The target is a PqqD family protein from Armatimonadota: MRTKSGFVLREVGEGTVLVPTGERVVDMNGMVILNDTAKFIWERLDGSRSAQSIAAELEETFEVTTDQASEDVTDFLAELERLGMLETEDAAD

The starting binder is a nanobody, numbered sequentially rather than by an antibody scheme: EVQLVESGGGLVQTGDSLRLSCAASGSIRKPKMHAWFRQAPGKQRELVARVTGDILRIYADFAKVRFTISRDTAKQTVYLQMSSLRPEDTAVYYCAVSAGSRLYWGQGTQVTVSS

A model of the two together, with the target as the first chain:
């Protein structure tokens, strides 16, 4: 699984914001703020990891339960899909 | 049956702040998403802000600097803090809560911002 190109992370106040760049500026009508957990997941959506693999890394890194890690990844991916920020085509790893 | 009840709306002036509350009348098991929507006369209902778990907050462009969504899980209450209100913010504001396959809606609270 991988995110579409044209989004960058910027630190603001108490969180991290996904900022559209270039052509993506017209595709995004709002602001998406990520906590540290969501930022961690976003950075690993590079086409080389499954959701389960990301959840395992999250569990170890943040010392959360397996259920919490799985829920966080699932919820975040569902939100990204709703926002149209996930690649749906065959992208090279 | 669980009902969501919005409160805190009213008539205010441009530049004012207002805090909306949305409380559940009973227990909602394992809520996943809390949101505020608004609908102005003659317009479609639109997202104002959403929080999913503790991981992600989404604000519409008109709300991104001026509005803050928050929640108090112990009280089963979600809030919308609105600042720097403008006449364009005049609408009925609705809260929504997602839990499992269920989506709960409130009946709305009117916010009117005069110039």
């Amino acid at each position: 699984m991988r995110t579409k190109s044209g989004f960058v992370l910027r630190e603001v106040g108490e969180g991290t914001v996904l900022v559209p760049t270039g052509e993506r500026v017209v595709d995004m009508n709002g602001m998406v703020i990520l906590n540290d957990t969501a930022k961690f997941i976003w950075e690993r959506l590079d086409g080389s990891r499954s959701a389960q693999s990301i959840a395992a890394e999250l569990e170890e890194t943040f010392e959360v339960t397996t259920d919490q890690a799985s829920e966080d990844v699932t919820d975040f991916l569902a939100e990204l899909e709703r926002l149209g920020m996930l690649e749906t085509e065959d992208a090279a790893d | 049956e669980v009902q969501l009840v919005e409160s805190g709306g009213g008539l205010v002036q441009t530049g004012d702040s207002l805090r909306l509350s949305c409380a559940a009348s009973g227990s909602i098991r394992k809520p996943k998403m809390h949101a505020w929507f608004r609908q102005a006369p003659g317009k479609q209902r639109e997202l104002v802000a959403r929080v999913t778990g503790d991981i992600l907050r989404i604000y519409a462009d008109f709300a991104k600097v001026r509005f803050t969504i928050s929640r108090d899980t112990a009280k089963q209450t979600v809030y919308l803090q609105m600042s720097s209100l403008r006449p364009e913010d005049t609408a009925v504001y609705y809260c929504a809560v997602s839990a499992g396959s269920r989506l709960y809606w409130g009946q709305g609270t009117q916010v009117t911002v005069s110039s």

All structures and binding effects described here are computed, and none has been measured.

## R57F and Y59E

The binder's R57 and Y59, both in CDR2, make main-chain hydrogen bonds to the target's I33 and M31 respectively, and the tyrosine lies against both residues. With R57F and Y59E, predicted affinity falls far below that of the starting design, our running best. No reliable pose emerges. Putting a carboxylate on a hydrophobic patch is a plausible cause, but the two changes cannot be separated.

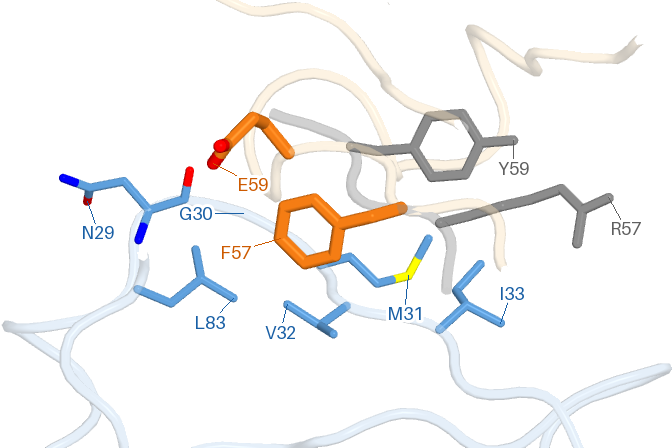
R57F and Y59E laid onto the earlier pose, with old side chains gray, new ones orange, and target residues including M31 and I33 blue. The close-ups each come from a single predicted structure, whose polar contacts are dashed; the text follows the consensus of the predictions, so the two can differ.

## K32R and I55K

The binder's K32 forms a salt bridge with the target's D75, while I55 nestles among the target's N35, T37, D72, D75 and F76. Swapped into the running best, K32R and I55K severely impair predicted binding. The binder has no convincing placement. Despite the acids nearby, position 55 may be too enclosed for a charge, though K32R could also contribute.

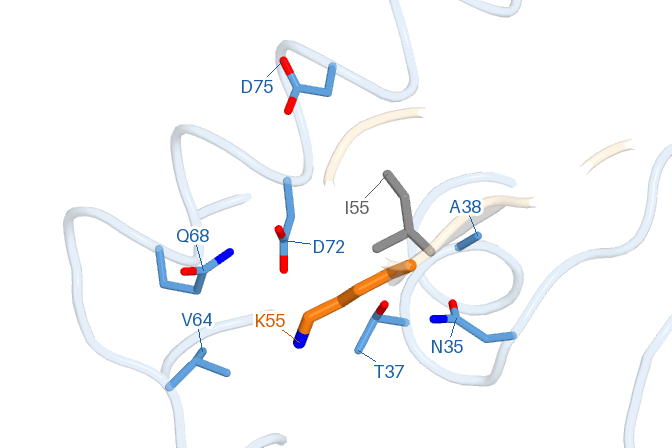
I55K among target residues including N35, T37, D72 and D75.

## T52D

The binder's T52 rests against D75 and E79 on a target helix and hydrogen-bonds to E79. One would expect the T52D variant to bind far more weakly than the running best. The modelled complex is uncertain, but an aspartate facing two carboxylates would probably be repelled.

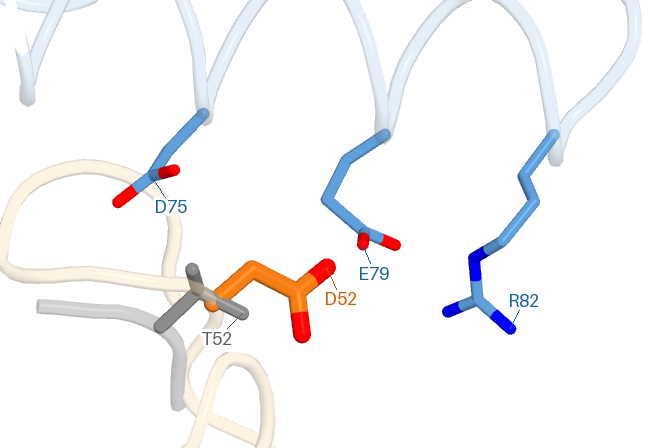
T52D beside the target's D75, E79 and R82.

## T52Q

T52Q replaces the same threonine, against the target's D75 and E79, with a neutral amide. Predicted affinity drops sharply relative to the running best. There is no dependable pose to explain why. Charge repulsion does not apply here, so perhaps the longer polar side chain cannot find a good hydrogen-bonding geometry.

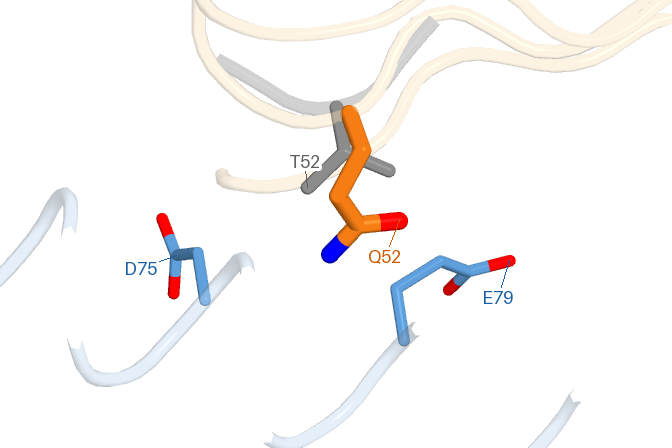
T52Q beside the target's D75 and E79.

## I58V

The binder's I58 makes hydrophobic contact with the target's V32 and L83. In the running best, the I58V change leaves predicted binding essentially unaltered. Valine reaches both residues, so the extra methyl group appears dispensable. A main-chain hydrogen bond from the binder's framework residue D61 to the target's N29 disappears at little apparent cost. The change is not kept.

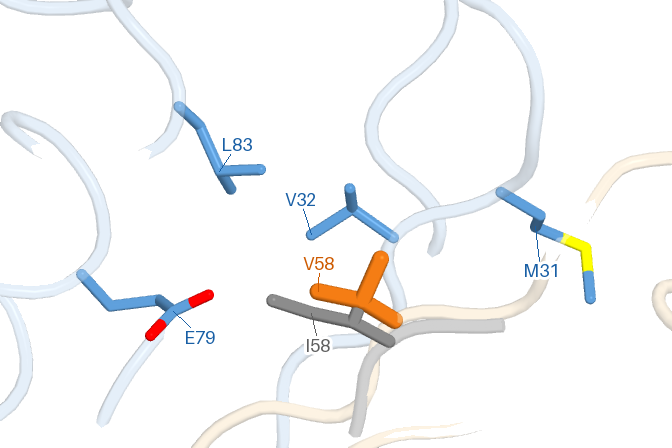
I58V with the target's M31, V32, E79 and L83.

## R50K and T52L

The binder's R50 forms a salt bridge with the target's E79, close to the like-charged R82, and T52 hydrogen-bonds to the same glutamate. The variant with R50K and T52L is expected to bind about as tightly as the running best.

Lysine preserves the salt bridge, and leucine still touches D75 and E79 without the hydrogen bond. Nearby packing adjusts, with the binder's I58 reaching E79 while I55 and L56 shed some contacts. Position 52 thus seems able to take a larger, nonpolar side chain, at least alongside K50. Neither change is carried forward.

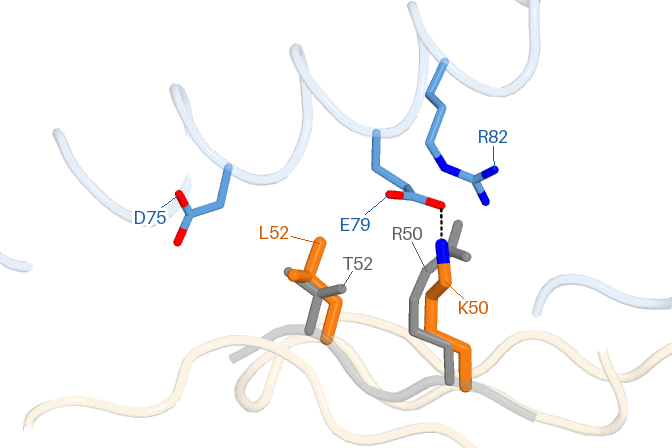
R50K and T52L facing the target's D75, E79 and R82.

## I55L

I55L moves the branch point of the binder side chain lodged among the target's N35, T37, D72, D75 and F76. Predicted affinity increases relative to the running best.

Leucine keeps the main-chain hydrogen bond to N35, but its packing shifts from N35 to the target's A38, which suggests a better fit between the two helices. Elsewhere, the binder's K32 gains a salt bridge to the target's E71, while L56 loses contact with the target's V32 and D61 its main-chain bond to N29. This variant becomes the running best.

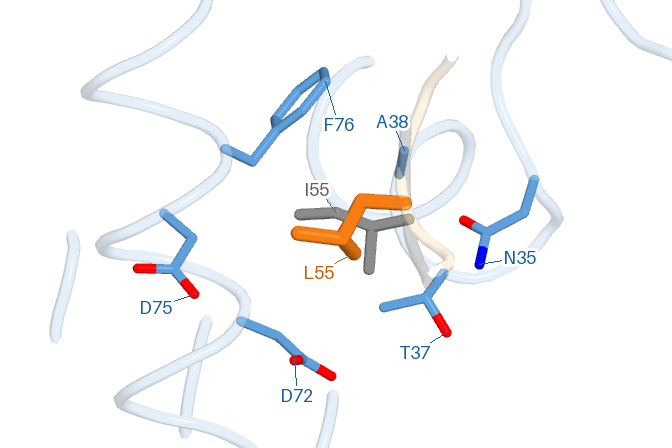
I55L among the target's N35, T37, A38, D72, D75 and F76.

## R50Y

The binder's R50 still pairs with the target's E79. Introduced into the running best, R50Y greatly weakens predicted binding. No trustworthy pose results. Tyrosine cannot supply the positive charge that arginine and lysine share, and its rigid ring may also fit poorly against the helix.

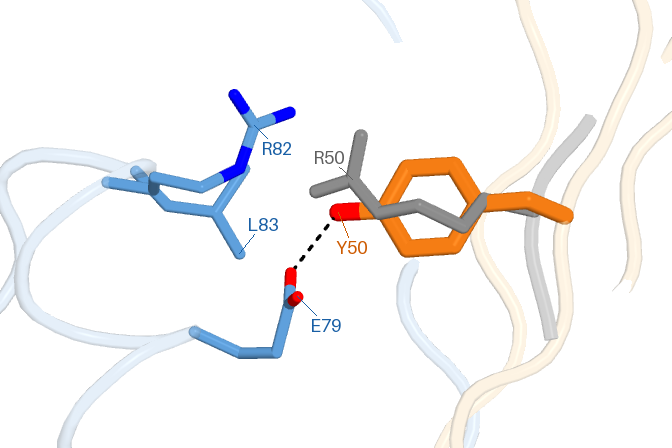
R50Y near the target's E79, R82 and L83.

## R50K and Y59R

Here R50K alters the binder's partner for the target's E79, and Y59R removes the ring lying over the target's M31 and I33. One would expect much weaker binding than with the running best.

The pose shifts. K50 holds the salt bridge and R59 the main-chain bond to M31, but the ring's packing is gone. The binder's T52 also loses its hydrogen bond to E79, and L55 its contact with the target's D75. Since R50K was tolerated earlier, suspicion falls on Y59R, although the background differs.

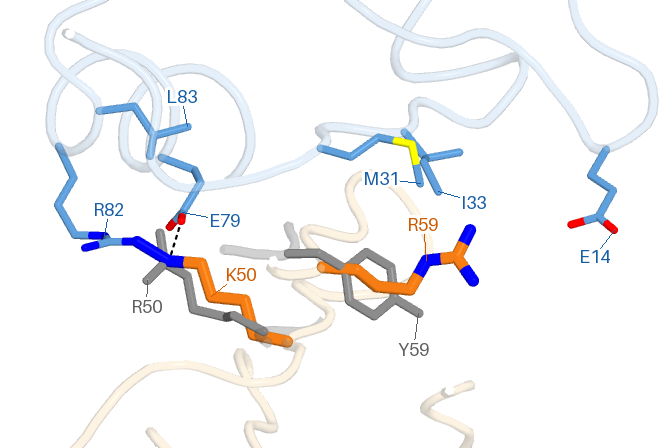
Y59R and R50K with target residues including M31, I33, E79 and R82.

## G53A and R57K

The binder's G53 has no consistent target contact, and R57 bonds to the target's I33 through its main chain. With G53A and R57K, computed affinity is far lower than for the running best. The binder cannot be placed with confidence, and the old contacts do not explain why such conservative changes cost so much.

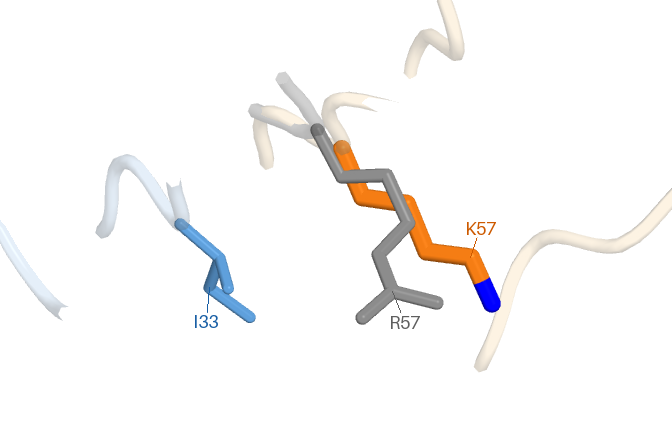
R57K laid onto the earlier pose beside the target's I33.

## T52E and I58M

The binder's T52 hydrogen-bonds to the target's E79, and I58 leans on the target's V32 and L83. Placed in the running best, T52E and I58M strongly impair predicted binding. The pose is unresolved. As with T52D, an acid facing E79 is the likely problem, though methionine's share is unknown.

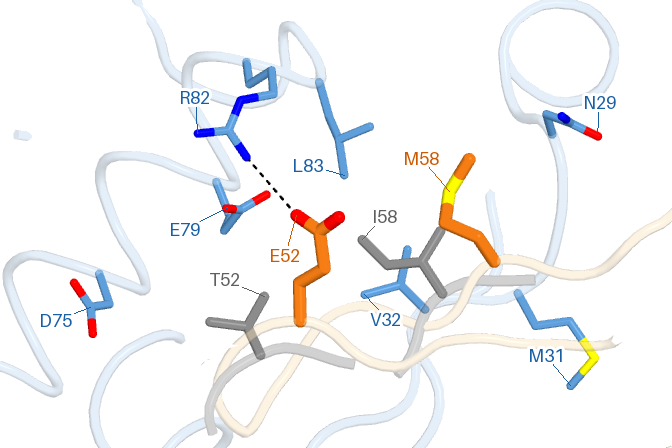
T52E and I58M with target residues including V32, D75, E79 and L83.

## L55Y and L56W

Both binder leucines touch the target's F76, with L55 also reaching T37, A38, D72 and D75, and L56 reaching L34 and E79. The variant with L55Y and L56W is expected to bind far less tightly than the running best. No credible pose is found. Two bulky aromatics probably overfill a site that accommodates leucines, though either might be responsible.

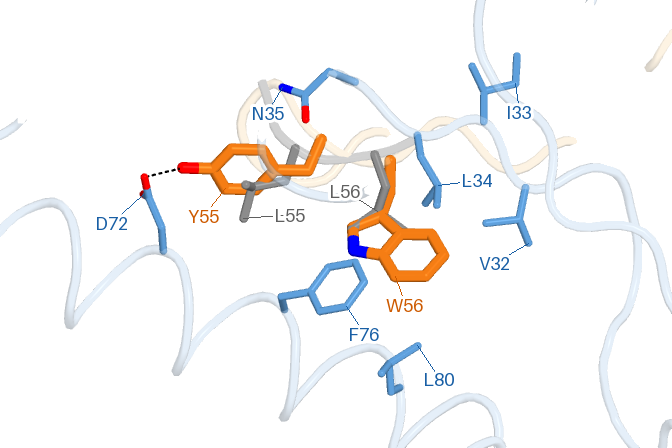
L55Y and L56W among target residues including L34, N35, D72 and F76.

## M33V and G53N

The binder's M33, in CDR1, only grazes the target's E79, and G53 has no regular partner. With M33V and G53N, predicted affinity rises above that of the running best.

V33 remains marginal, whereas N53 hydrogen-bonds to the target's D75. The binder's R50 now lies against the target's R82, and Y59 loses its packing with M31. An amide donating to a carboxylate is an attractive explanation, but this variant does not isolate it. Both changes join I55L in the running best.

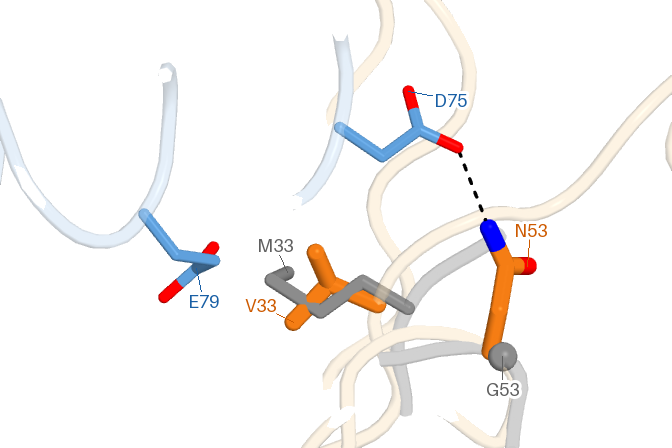
G53N and M33V with the target's D75 and E79.

## L56Q and Y59N

The binder's L56 sits against the target's L34, F76 and E79, while Y59 covers the target's I33 and bonds to the main chain of M31. Swapped into the running best, L56Q and Y59N drastically reduce predicted binding. The complex has no well-defined pose. Polar amides are presumably poor partners for these largely hydrophobic surfaces.

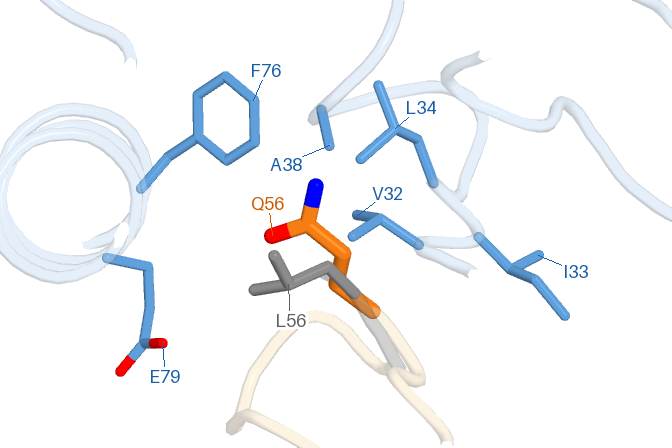
L56Q laid onto the earlier pose near target residues including L34, F76 and E79.

## N53Y

The binder's N53 hydrogen-bonds to the target's D75. One would expect the N53Y variant to bind more weakly than the running best. Tyrosine rests against D75 but makes no hydrogen bond to it, which supports the idea that asparagine's polar contact is worth more here than added surface.

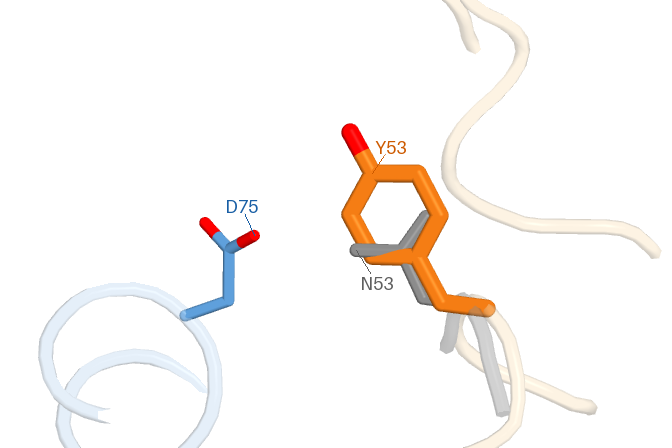
N53Y beside the target's D75.

## L56A and Y59M

L56A trims the binder side chain contacting the target's L34, F76 and E79, and Y59M replaces the ring over the target's I33. Predicted affinity decreases relative to the running best.

Alanine scarcely reaches its neighbours, and methionine retains only the main-chain bond to M31. The binder's R57 and I58 pick up contacts with I33 and E79 respectively, while R50 loses its packing with the target's R82. Lost hydrophobic contact probably explains the decline, which neither change can be shown to cause alone.

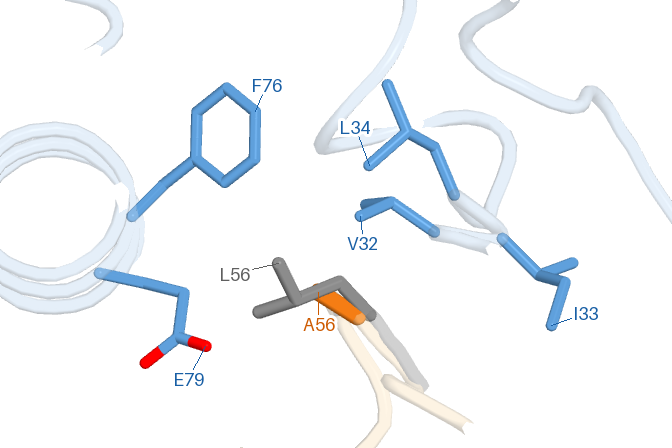
L56A with the target's V32, I33, L34, F76 and E79.

## K30G

In the running best, the binder's K30 in CDR1 forms a salt bridge with the target's E71. The K30G change impairs predicted binding. Glycine makes no lasting target contact, and the binder's R50 again loses its packing with R82. The missing charge pair is the simplest explanation, though glycine may also loosen the loop.

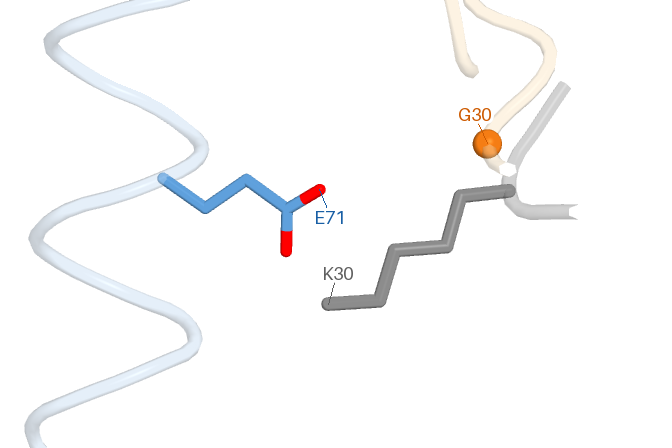
K30G beside the target's E71.

## R50G

The binder's R50 pairs with the target's E79 and lies along R82. The R50G variant is expected to bind much more weakly than the running best. It yields no reliable pose. Taken with the tyrosine and lysine variants, this suggests that position 50 needs a positive charge long enough to reach E79.

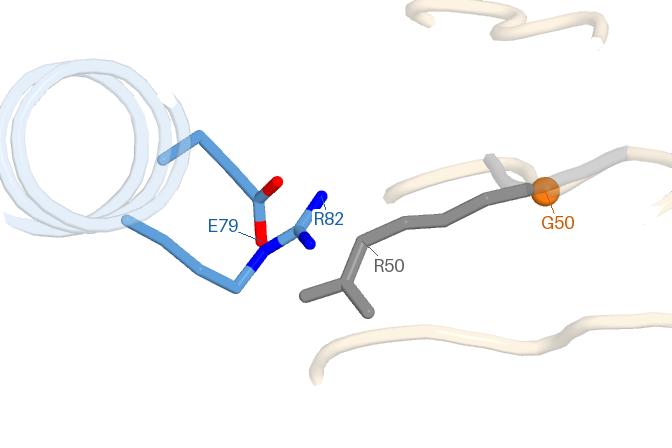
R50G laid onto the earlier pose beside the target's E79 and R82.

## What this target wants

The best design overall carries M33V, G53N and I55L: EVQLVESGGGLVQTGDSLRLSCAASGSIRKPKVHAWFRQAPGKQRELVARVTNDLLRIYADFAKVRFTISRDTAKQTVYLQMSSLRPEDTAVYYCAVSAGSRLYWGQGTQVTVSS

It is predicted to bind far better than the starting design, with moderate confidence in the modelled interface.

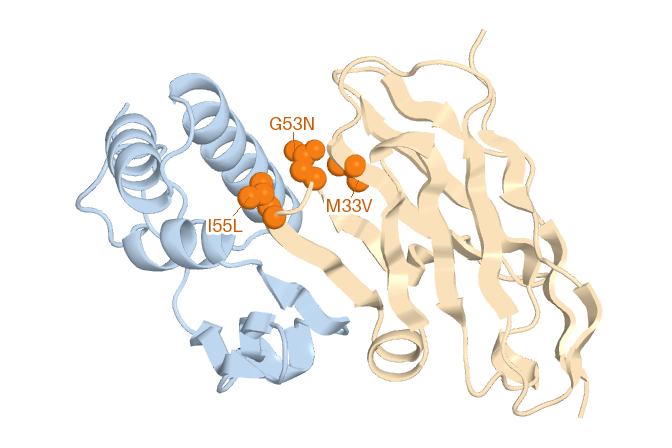
The final complex, with the target pale blue, the binder pale orange, and the side chains changed by M33V, G53N and I55L as orange spheres.

The predictions favor a CDR2 that runs alongside the target's strand, with binder positions 55, 57 and 59 making main-chain hydrogen bonds to the target's N35, I33 and M31. Hydrophobic side chains support this pairing: leucines at 55 and 56 around the target's F76, isoleucine or valine at 58 against V32 and L83, and tyrosine at 59 over I33.

Along the target's acidic helix, they favor positive charges and hydrogen-bond donors. The binder's K30, K32 and R50 pair with E71, D75 and E79 respectively, while its N53 bonds to D75 and its T52 to E79. Lysine at 50 with leucine at 52 is tolerated.

The predictions argue against acids or glutamine at 52, tyrosine at 53, and removing the charge at 30 or 50. On the less direct evidence of paired changes, they also disfavor making the leucines at 55 and 56 polar or aromatic, shrinking 56, or replacing the ring at 59.